Substitutions in a nanobody directed at a Vibrio acetyltransferase

The target was a GNAT family N-acetyltransferase from Vibrio.

Target sequence: MDIEVVSHPSKQDTDSVLDGIKEYNAPHFPDQDLIPLSVFVRDSQNNVIAGLNAELFTTSLMINHLWVSSDLRGNDVGTKLIAKVESEALVRGVTDIYLDTYSFQALGFYQKLGFKVVGEFSDYPIKGVNKHFLQKSL

Starting nanobody, numbered sequentially along the chain: QVQLVETGGGLVQPGGSLKLSCAASGSISSFHSIGWYRQAPGKQRELVATMINTGRIVSEDSVKGRFTISRDNAKNTVYLQMNSLKPEDTAVYYCNALSLSKGRKYYWGQGTQVTVSS

Here is the predicted structure of the unmutated complex.
Amino acid sequence: MDIEVVSHPSKQDTDSVLDGIKEYNAPHFPDQDLIPLSVFVRDSQNNVIAGLNAELFTTSLMINHLWVSSDLRGNDVGTKLIAKVESEALVRGVTDIYLDTYSFQALGFYQKLGFKVVGEFSDYPIKGVNKHFLQKSL
Amino acid sequence: QVQLVETGGGLVQPGGSLKLSCAASGSISSFHSIGWYRQAPGKQRELVATMINTGRIVSEDSVKGRFTISRDNAKNTVYLQMNSLKPEDTAVYYCNALSLSKGRKYYWGQGTQVTVSS
Repeated sequence: MDIEVVSHPSKQDTDSVLDGIKEYNAPHFPDQDLIPLSVFVRDSQNNVIAGLNAELFTTSLMINHLWVSSDLRGNDVGTKLIAKVESEALVRGVTDIYLDTYSFQALGFYQKLGFKVVGEFSDYPIKGVNKHFLQKSL
Repeated sequence: QVQLVETGGGLVQPGGSLKLSCAASGSISSFHSIGWYRQAPGKQRELVATMINTGRIVSEDSVKGRFTISRDNAKNTVYLQMNSLKPEDTAVYYCNALSLSKGRKYYWGQGTQVTVSS
């Protein structure tokens, strides 16, 4: 048995590992579709000026990105985006919403919306920065 | 496999009322959610009002107070009573159900047109 370290692996080789894990996980997750779900705010020219990108998997919704342009700040747009995706998540059978955020970002914003810190990476990705993991039960 | 059939759409004047029906070919009591979405021309399909199996109703802010969702389990039918209709309510209305009992299964009706015209 030869164990090899590869610095710049091919996509084919990395996909082999991913596919192996997916196969191992399959009997535990009867609905394995990763379903993208986004909420957008657009200006009169149809440009996205605020938004939320999420992924639904089983009964979980992972929020990957939340962004509000500086021109819209002070109008509770972030709160409205979260409220909108929560309503949609409930209809889709989601029981819990998850996200992560850095210590220099908007931790307090999420906490005010009922998200609770459930874990933390300290000094990640550099010293002095923490990454918080948050969860909200619906 | 479940089929959903919408009826009750039509042309109505602003301020008028319509009642939509969604008849299911099987029991509606087993769904996680059943309710209504709508799609206006050139717009994305949006939630209107849906009933969750916990009894909770989720509805779009713009229709609160005007639209009421209800169900009759004996008839396997879900209703959407639409009052105080506005031109902005013009859309194709779709019945949607989600079953989680054997994986995630979405069921969609063919839609019924609602047109609110002055």

Every structure and outcome described here was a computed prediction, and none was measured in a laboratory.

1. The first mutant combined serine 33 to phenylalanine in CDR1 with arginine 104 to glycine in CDR3, and ranked far lower than the starting design, which remained the incumbent. The binder's Ser33 had rested against target Val91 and hydrogen-bonded to its backbone. Its Arg104 had formed a salt bridge with target Asp31 and hydrogen bonds to the backbone of Thr58 and Arg92. The mutant could not be placed reliably on the target, and the effects of the two substitutions could not be separated.

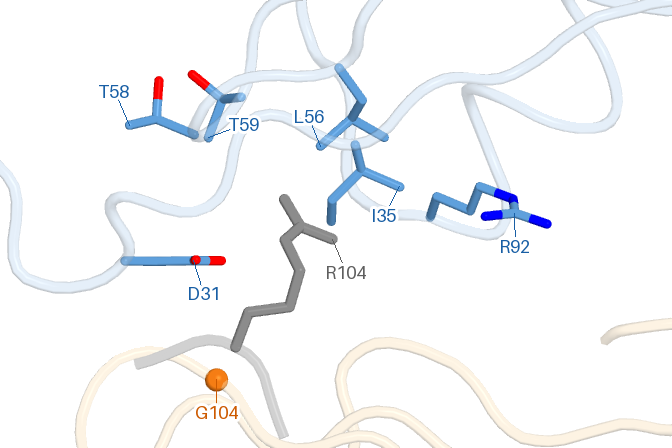
Arginine 104 to glycine, overlaid on the earlier pose, with the old side chain in gray, the new residue in orange and target residues, including Asp31, Thr58 and Arg92, in blue. Only one of the repeated predictions is pictured each time, with dashes for its possible hydrogen bonds; some don't hold up in repeat predictions, and the text doesn't count them.

2. Leucine 98 to alanine, in CDR3, was predicted to be beneficial, and this mutant became the incumbent. Leucine had lain against target Arg92, whereas alanine only grazed Val91. Three other binder residues gained packing: Tyr37 against target Glu88, Arg104 against target Leu56 and Tyr106 against target Arg92. Removing bulk probably allowed the surrounding surface to settle closer.

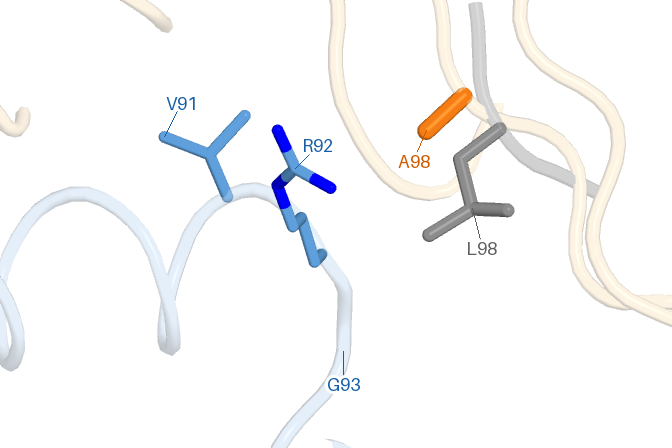
Leucine 98 to alanine, beside target Val91, Arg92 and Gly93.

3. Alanine 98 to serine ranked lower than the incumbent and was dropped. Serine turned a marginal contact with target Val91 into a hydrogen bond to its backbone, but the binder's Glu60 lost its packing against target Lys84. The new bond may not have repaid the cost of taking a hydroxyl group out of water.

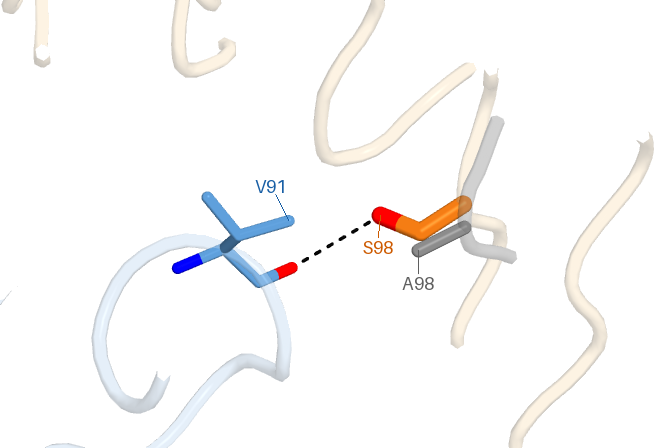
Alanine 98 to serine, beside target Val91.

4. In CDR2, valine 58 to methionine was predicted to be deleterious and was not kept. Both side chains met Ser87 and Leu90 on the target helix. Elsewhere, however, binder residues Ile52, Arg56 and Glu60 lost their packing against target Val91, Leu90 and Lys84, respectively. The longer side chain may have held its neighbours away from the helix.

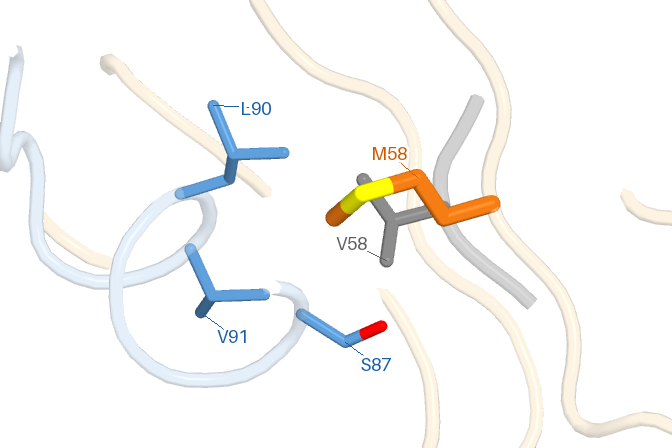
Valine 58 to methionine, with target Ser87, Leu90 and Val91.

5. A mutant pairing serine 33 to glycine in CDR1 with threonine 50 to tryptophan in CDR2 ranked higher, and both substitutions were carried forward. Glycine gave up serine's hydrogen bond and packing with target Val91, while tryptophan took over threonine's contact with that residue. The binder's Ile52 shifted from target Val91 to Leu90. A broad indole ring may have covered the valine more fully, with glycine making room, but neither substitution was examined alone.

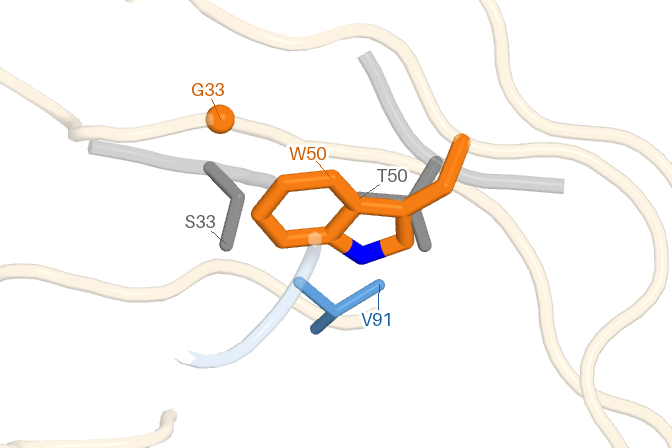
Threonine 50 to tryptophan and serine 33 to glycine, around target Val91.

6. Isoleucine 52 to leucine, in CDR2, ranked higher and supplied the next incumbent. Isoleucine had packed against target Leu90, which the new side chain only brushed. The two isomers differ in branching, but the contacts did not explain the gain.

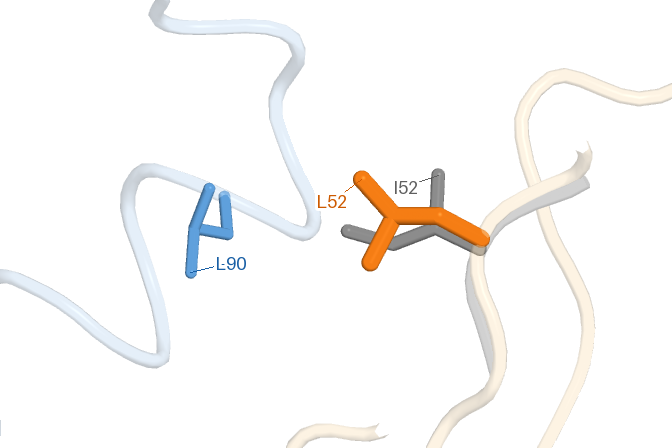
Isoleucine 52 to leucine, next to target Leu90.

7. Valine 58 to tryptophan was predicted to be strongly deleterious and was discarded. Valine had fitted against target Ser87 and Leu90, whereas the mutant yielded no dependable model of the complex. Together with the methionine result, this suggested that the site had little room for a larger side chain.

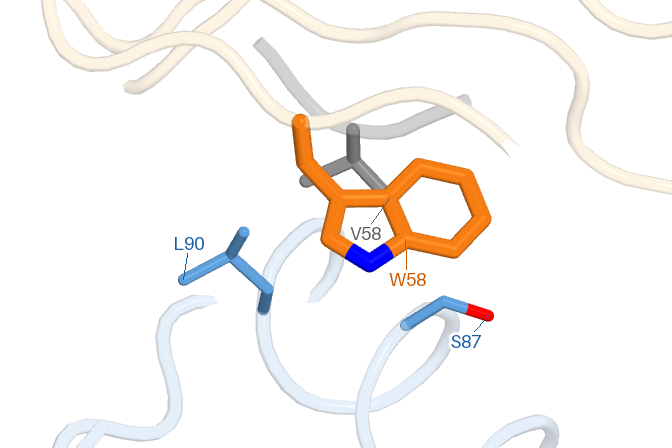
Valine 58 to tryptophan, with target Ser87 and Leu90.

8. With asparagine 96 to arginine, in CDR3, the design ranked far lower, and the incumbent stood. Asparagine had made only glancing contact with target Val91, while arginine brought a positive charge close to target Arg92. The binder's Leu47 gained contact with target Ser87 and Val91, but its His32 no longer lay against target Gly93. Repulsion between the two arginines was a likely cause of the decline.

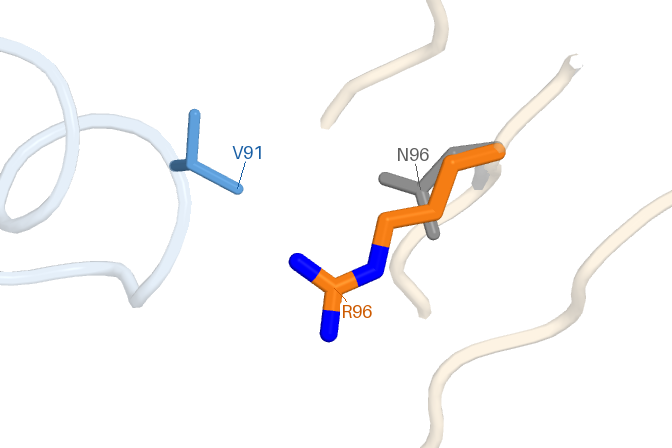
Asparagine 96 to arginine, near target Val91.

9. Alanine 98 to leucine, a return to the starting residue, ranked far lower and was not retained. Leucine again reached target Arg92, and binder residues Leu47 and Val58 gained contact with target Val91. However, framework Tyr37 lost both its hydrogen bond and its packing with target Glu88, and the binder's Arg104 parted from target Leu56. This largely mirrored the second mutant, supporting the inference that bulk here interfered with more useful contacts nearby.

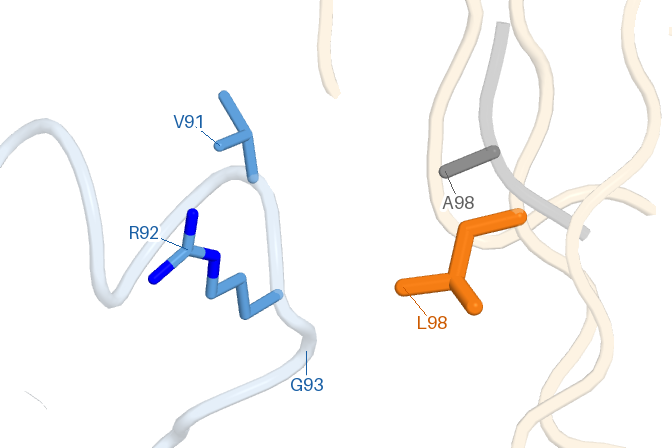
Alanine 98 to leucine, beside target Val91, Arg92 and Gly93.

10. Alanine 98 to valine and tyrosine 106 to alanine, both in CDR3, were together predicted to be strongly deleterious, and neither was kept. In the incumbent, Ala98 had lightly touched target Val91, and Tyr106 had skimmed target Val91 and Arg92. No reliable arrangement emerged for the mutant. Crowding by valine would be consistent with the leucine results, although loss of the aromatic ring could also have contributed.

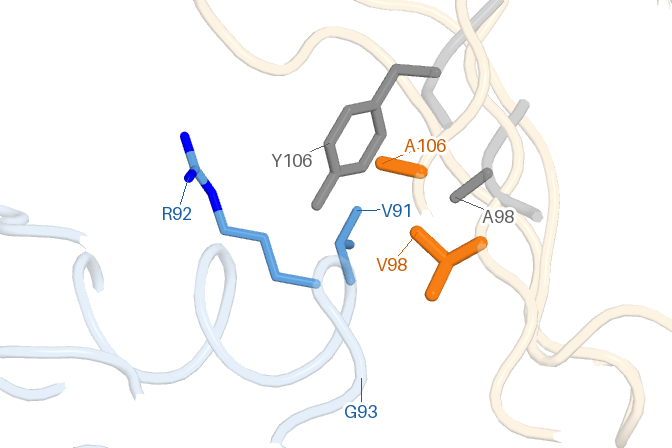
Alanine 98 to valine and tyrosine 106 to alanine, with target Val91, Arg92 and Gly93.

11. In CDR1, histidine 32 to phenylalanine ranked far lower, so histidine stayed. It had hydrogen-bonded to the backbone of target Leu90 and rested on Gly93, just beyond the helix. With phenylalanine, the nanobody's placement became uncertain. A phenyl ring lacks the nitrogens of imidazole, so the result suggested that this site needed a hydrogen-bonding partner as well as a flat surface.

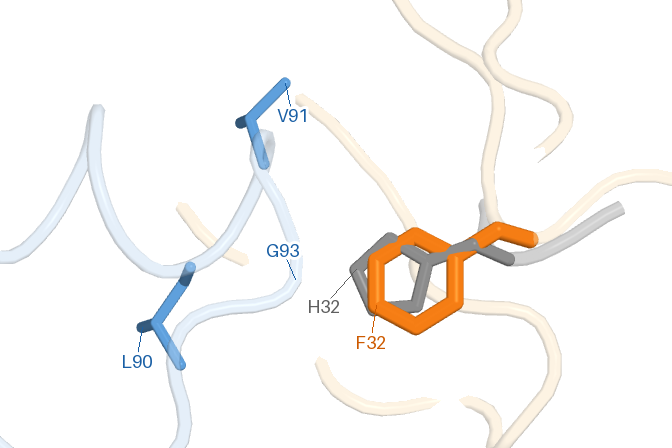
Histidine 32 to phenylalanine, near target Leu90, Val91 and Gly93.

12. The prediction for arginine 104 to leucine was strongly deleterious, leaving the incumbent in place. Arginine had engaged four target residues, pairing with Asp31, lying against Leu56 and hydrogen-bonding to the backbone of Thr58 and Arg92. The mutant gave no trustworthy pose, probably because leucine could supply neither the charge nor the side-chain hydrogen bonds. Losing this arginine might likewise have sufficed to explain the first mutant.

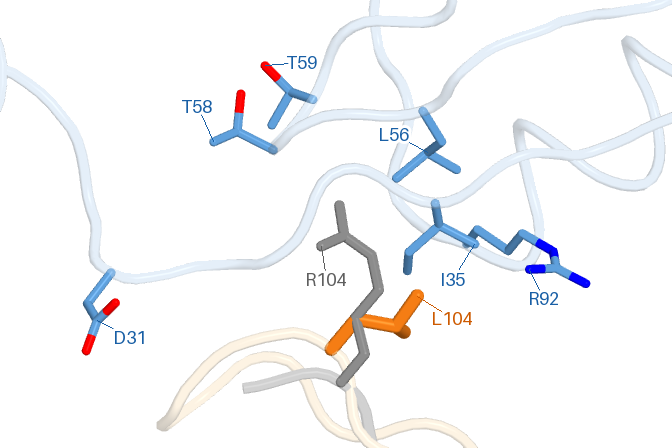
Arginine 104 to leucine, among target residues including Asp31, Leu56, Thr58 and Arg92.

13. Tyrosine 106 to glutamine was predicted to be neutral, and the incumbent was retained. Like tyrosine, glutamine made only faint contact with target Val91 and Arg92. Binder residues Leu100 and Arg104 gained packing against target Gly93 and Arg92, respectively, while the binder's Val58 lost contact with target Leu90. The aromatic ring therefore appeared dispensable, at least when glutamine replaced it.

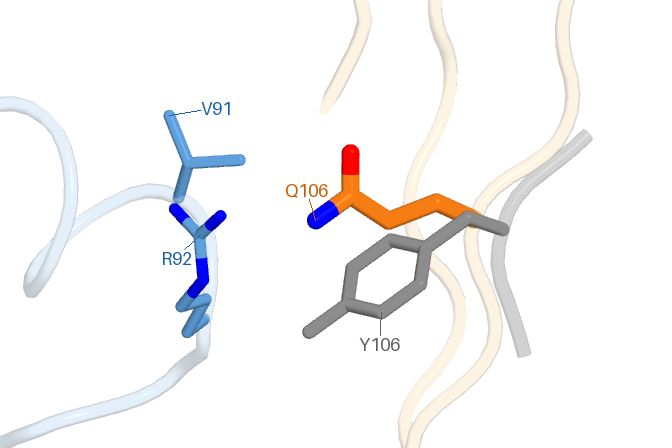
Tyrosine 106 to glutamine, beside target Val91 and Arg92.

14. Leucine 52 to phenylalanine ranked far lower and was set aside. The ring made fuller contact with target Leu90 than leucine had, but binder residues His32, Val58 and Arg104 lost their packing against target Gly93, Leu90 and Leu56, respectively. One closer contact seemed to have come at the expense of the fit of all three CDRs.

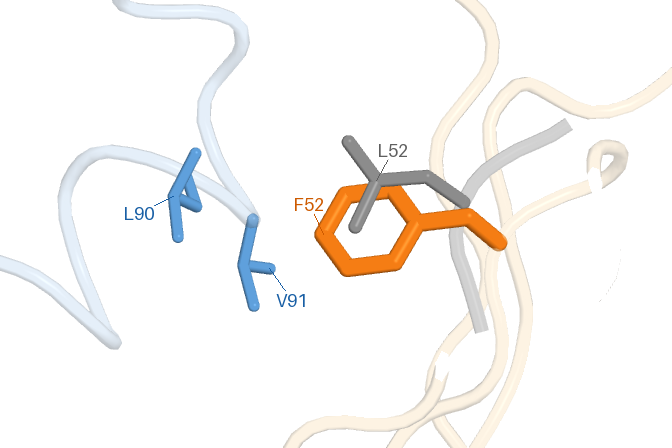
Leucine 52 to phenylalanine, with target Leu90 and Val91.

15. Valine 58 to aspartate was predicted to be strongly deleterious, and valine was kept. It had packed against target Ser87 and Leu90, whereas the mutant could not be positioned with confidence. Because aspartate is similar in size to valine, the likelier difficulty was a charged group facing the nonpolar side chain of target Leu90.

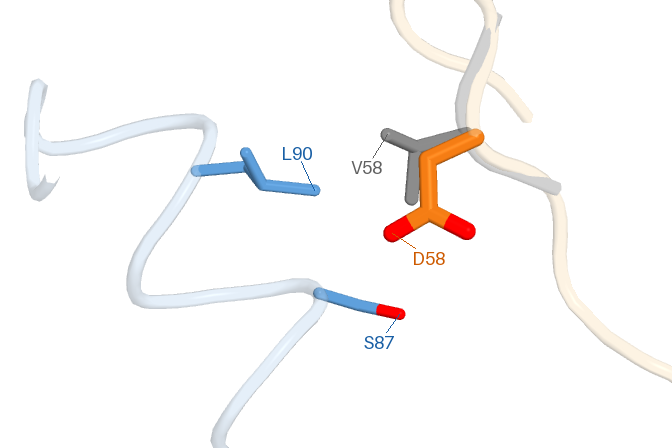
Valine 58 to aspartate, overlaid on the earlier pose, with target Ser87 and Leu90.

16. Asparagine 96 to serine, combined with arginine 104 to lysine, ranked lower and was not adopted. Serine lost asparagine's light touch on target Val91. Lysine preserved the hydrogen bonds to the backbone of target Thr58 and Arg92, but not the salt bridge with Asp31 or the packing against Leu56. The binder's Leu47 gained contact with target Ser87 and Val91, and its Leu52 with target Leu90. A single amino group may have been unable to span as many partners as arginine's guanidinium, although the serine could have shared responsibility.

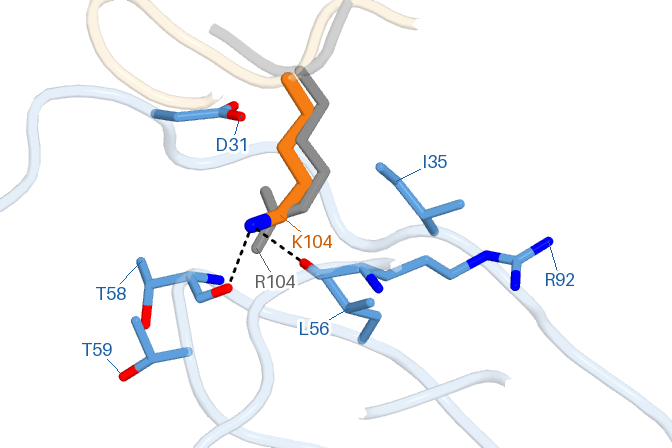
Arginine 104 to lysine, among target residues including Asp31, Leu56, Thr58 and Arg92.

The best design overall was the sixth mutant, which carried serine 33 to glycine, threonine 50 to tryptophan, isoleucine 52 to leucine and leucine 98 to alanine. It ranked far higher than the starting nanobody, and its interface was predicted with moderate confidence.

Final sequence: QVQLVETGGGLVQPGGSLKLSCAASGSISSFHGIGWYRQAPGKQRELVAWMLNTGRIVSEDSVKGRFTISRDNAKNTVYLQMNSLKPEDTAVYYCNAASLSKGRKYYWGQGTQVTVSS

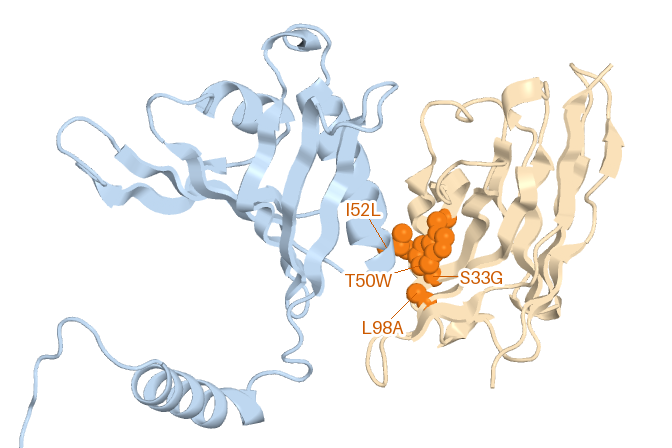
The whole final complex, with the target in pale blue, the binder in pale orange and the side chains that differ from the start as orange spheres.

The predictions favored a binder that covered the target helix from Lys84 to Arg92 and reached the loop residues beside it. On the binder, Trp50 covered target Val91, Val58 met target Ser87 and Leu90, and Arg56 also lay against that leucine. Framework residues Tyr37 and Glu60 supplied a hydrogen bond to target Glu88 and a salt bridge to target Lys84, although neither they nor Arg56 were varied.

The clearest preferences on the binder were for arginine at 104, linking target Asp31 with nearby backbone, a hydrogen-bonding histidine at 32, and a compact, nonpolar valine at 58. Alanine was favored at 98 and leucine at 52, although both made little contact. Tryptophan at 50 and glycine at 33 were supported only as a pair, and position 106 tolerated glutamine. The predictions disfavored added bulk at 52, 58 or 98, a hydroxyl at 98, a negative charge at 58 and a positive charge at 96, near target Arg92. An extra contact at one position was generally a poor exchange for established contacts elsewhere.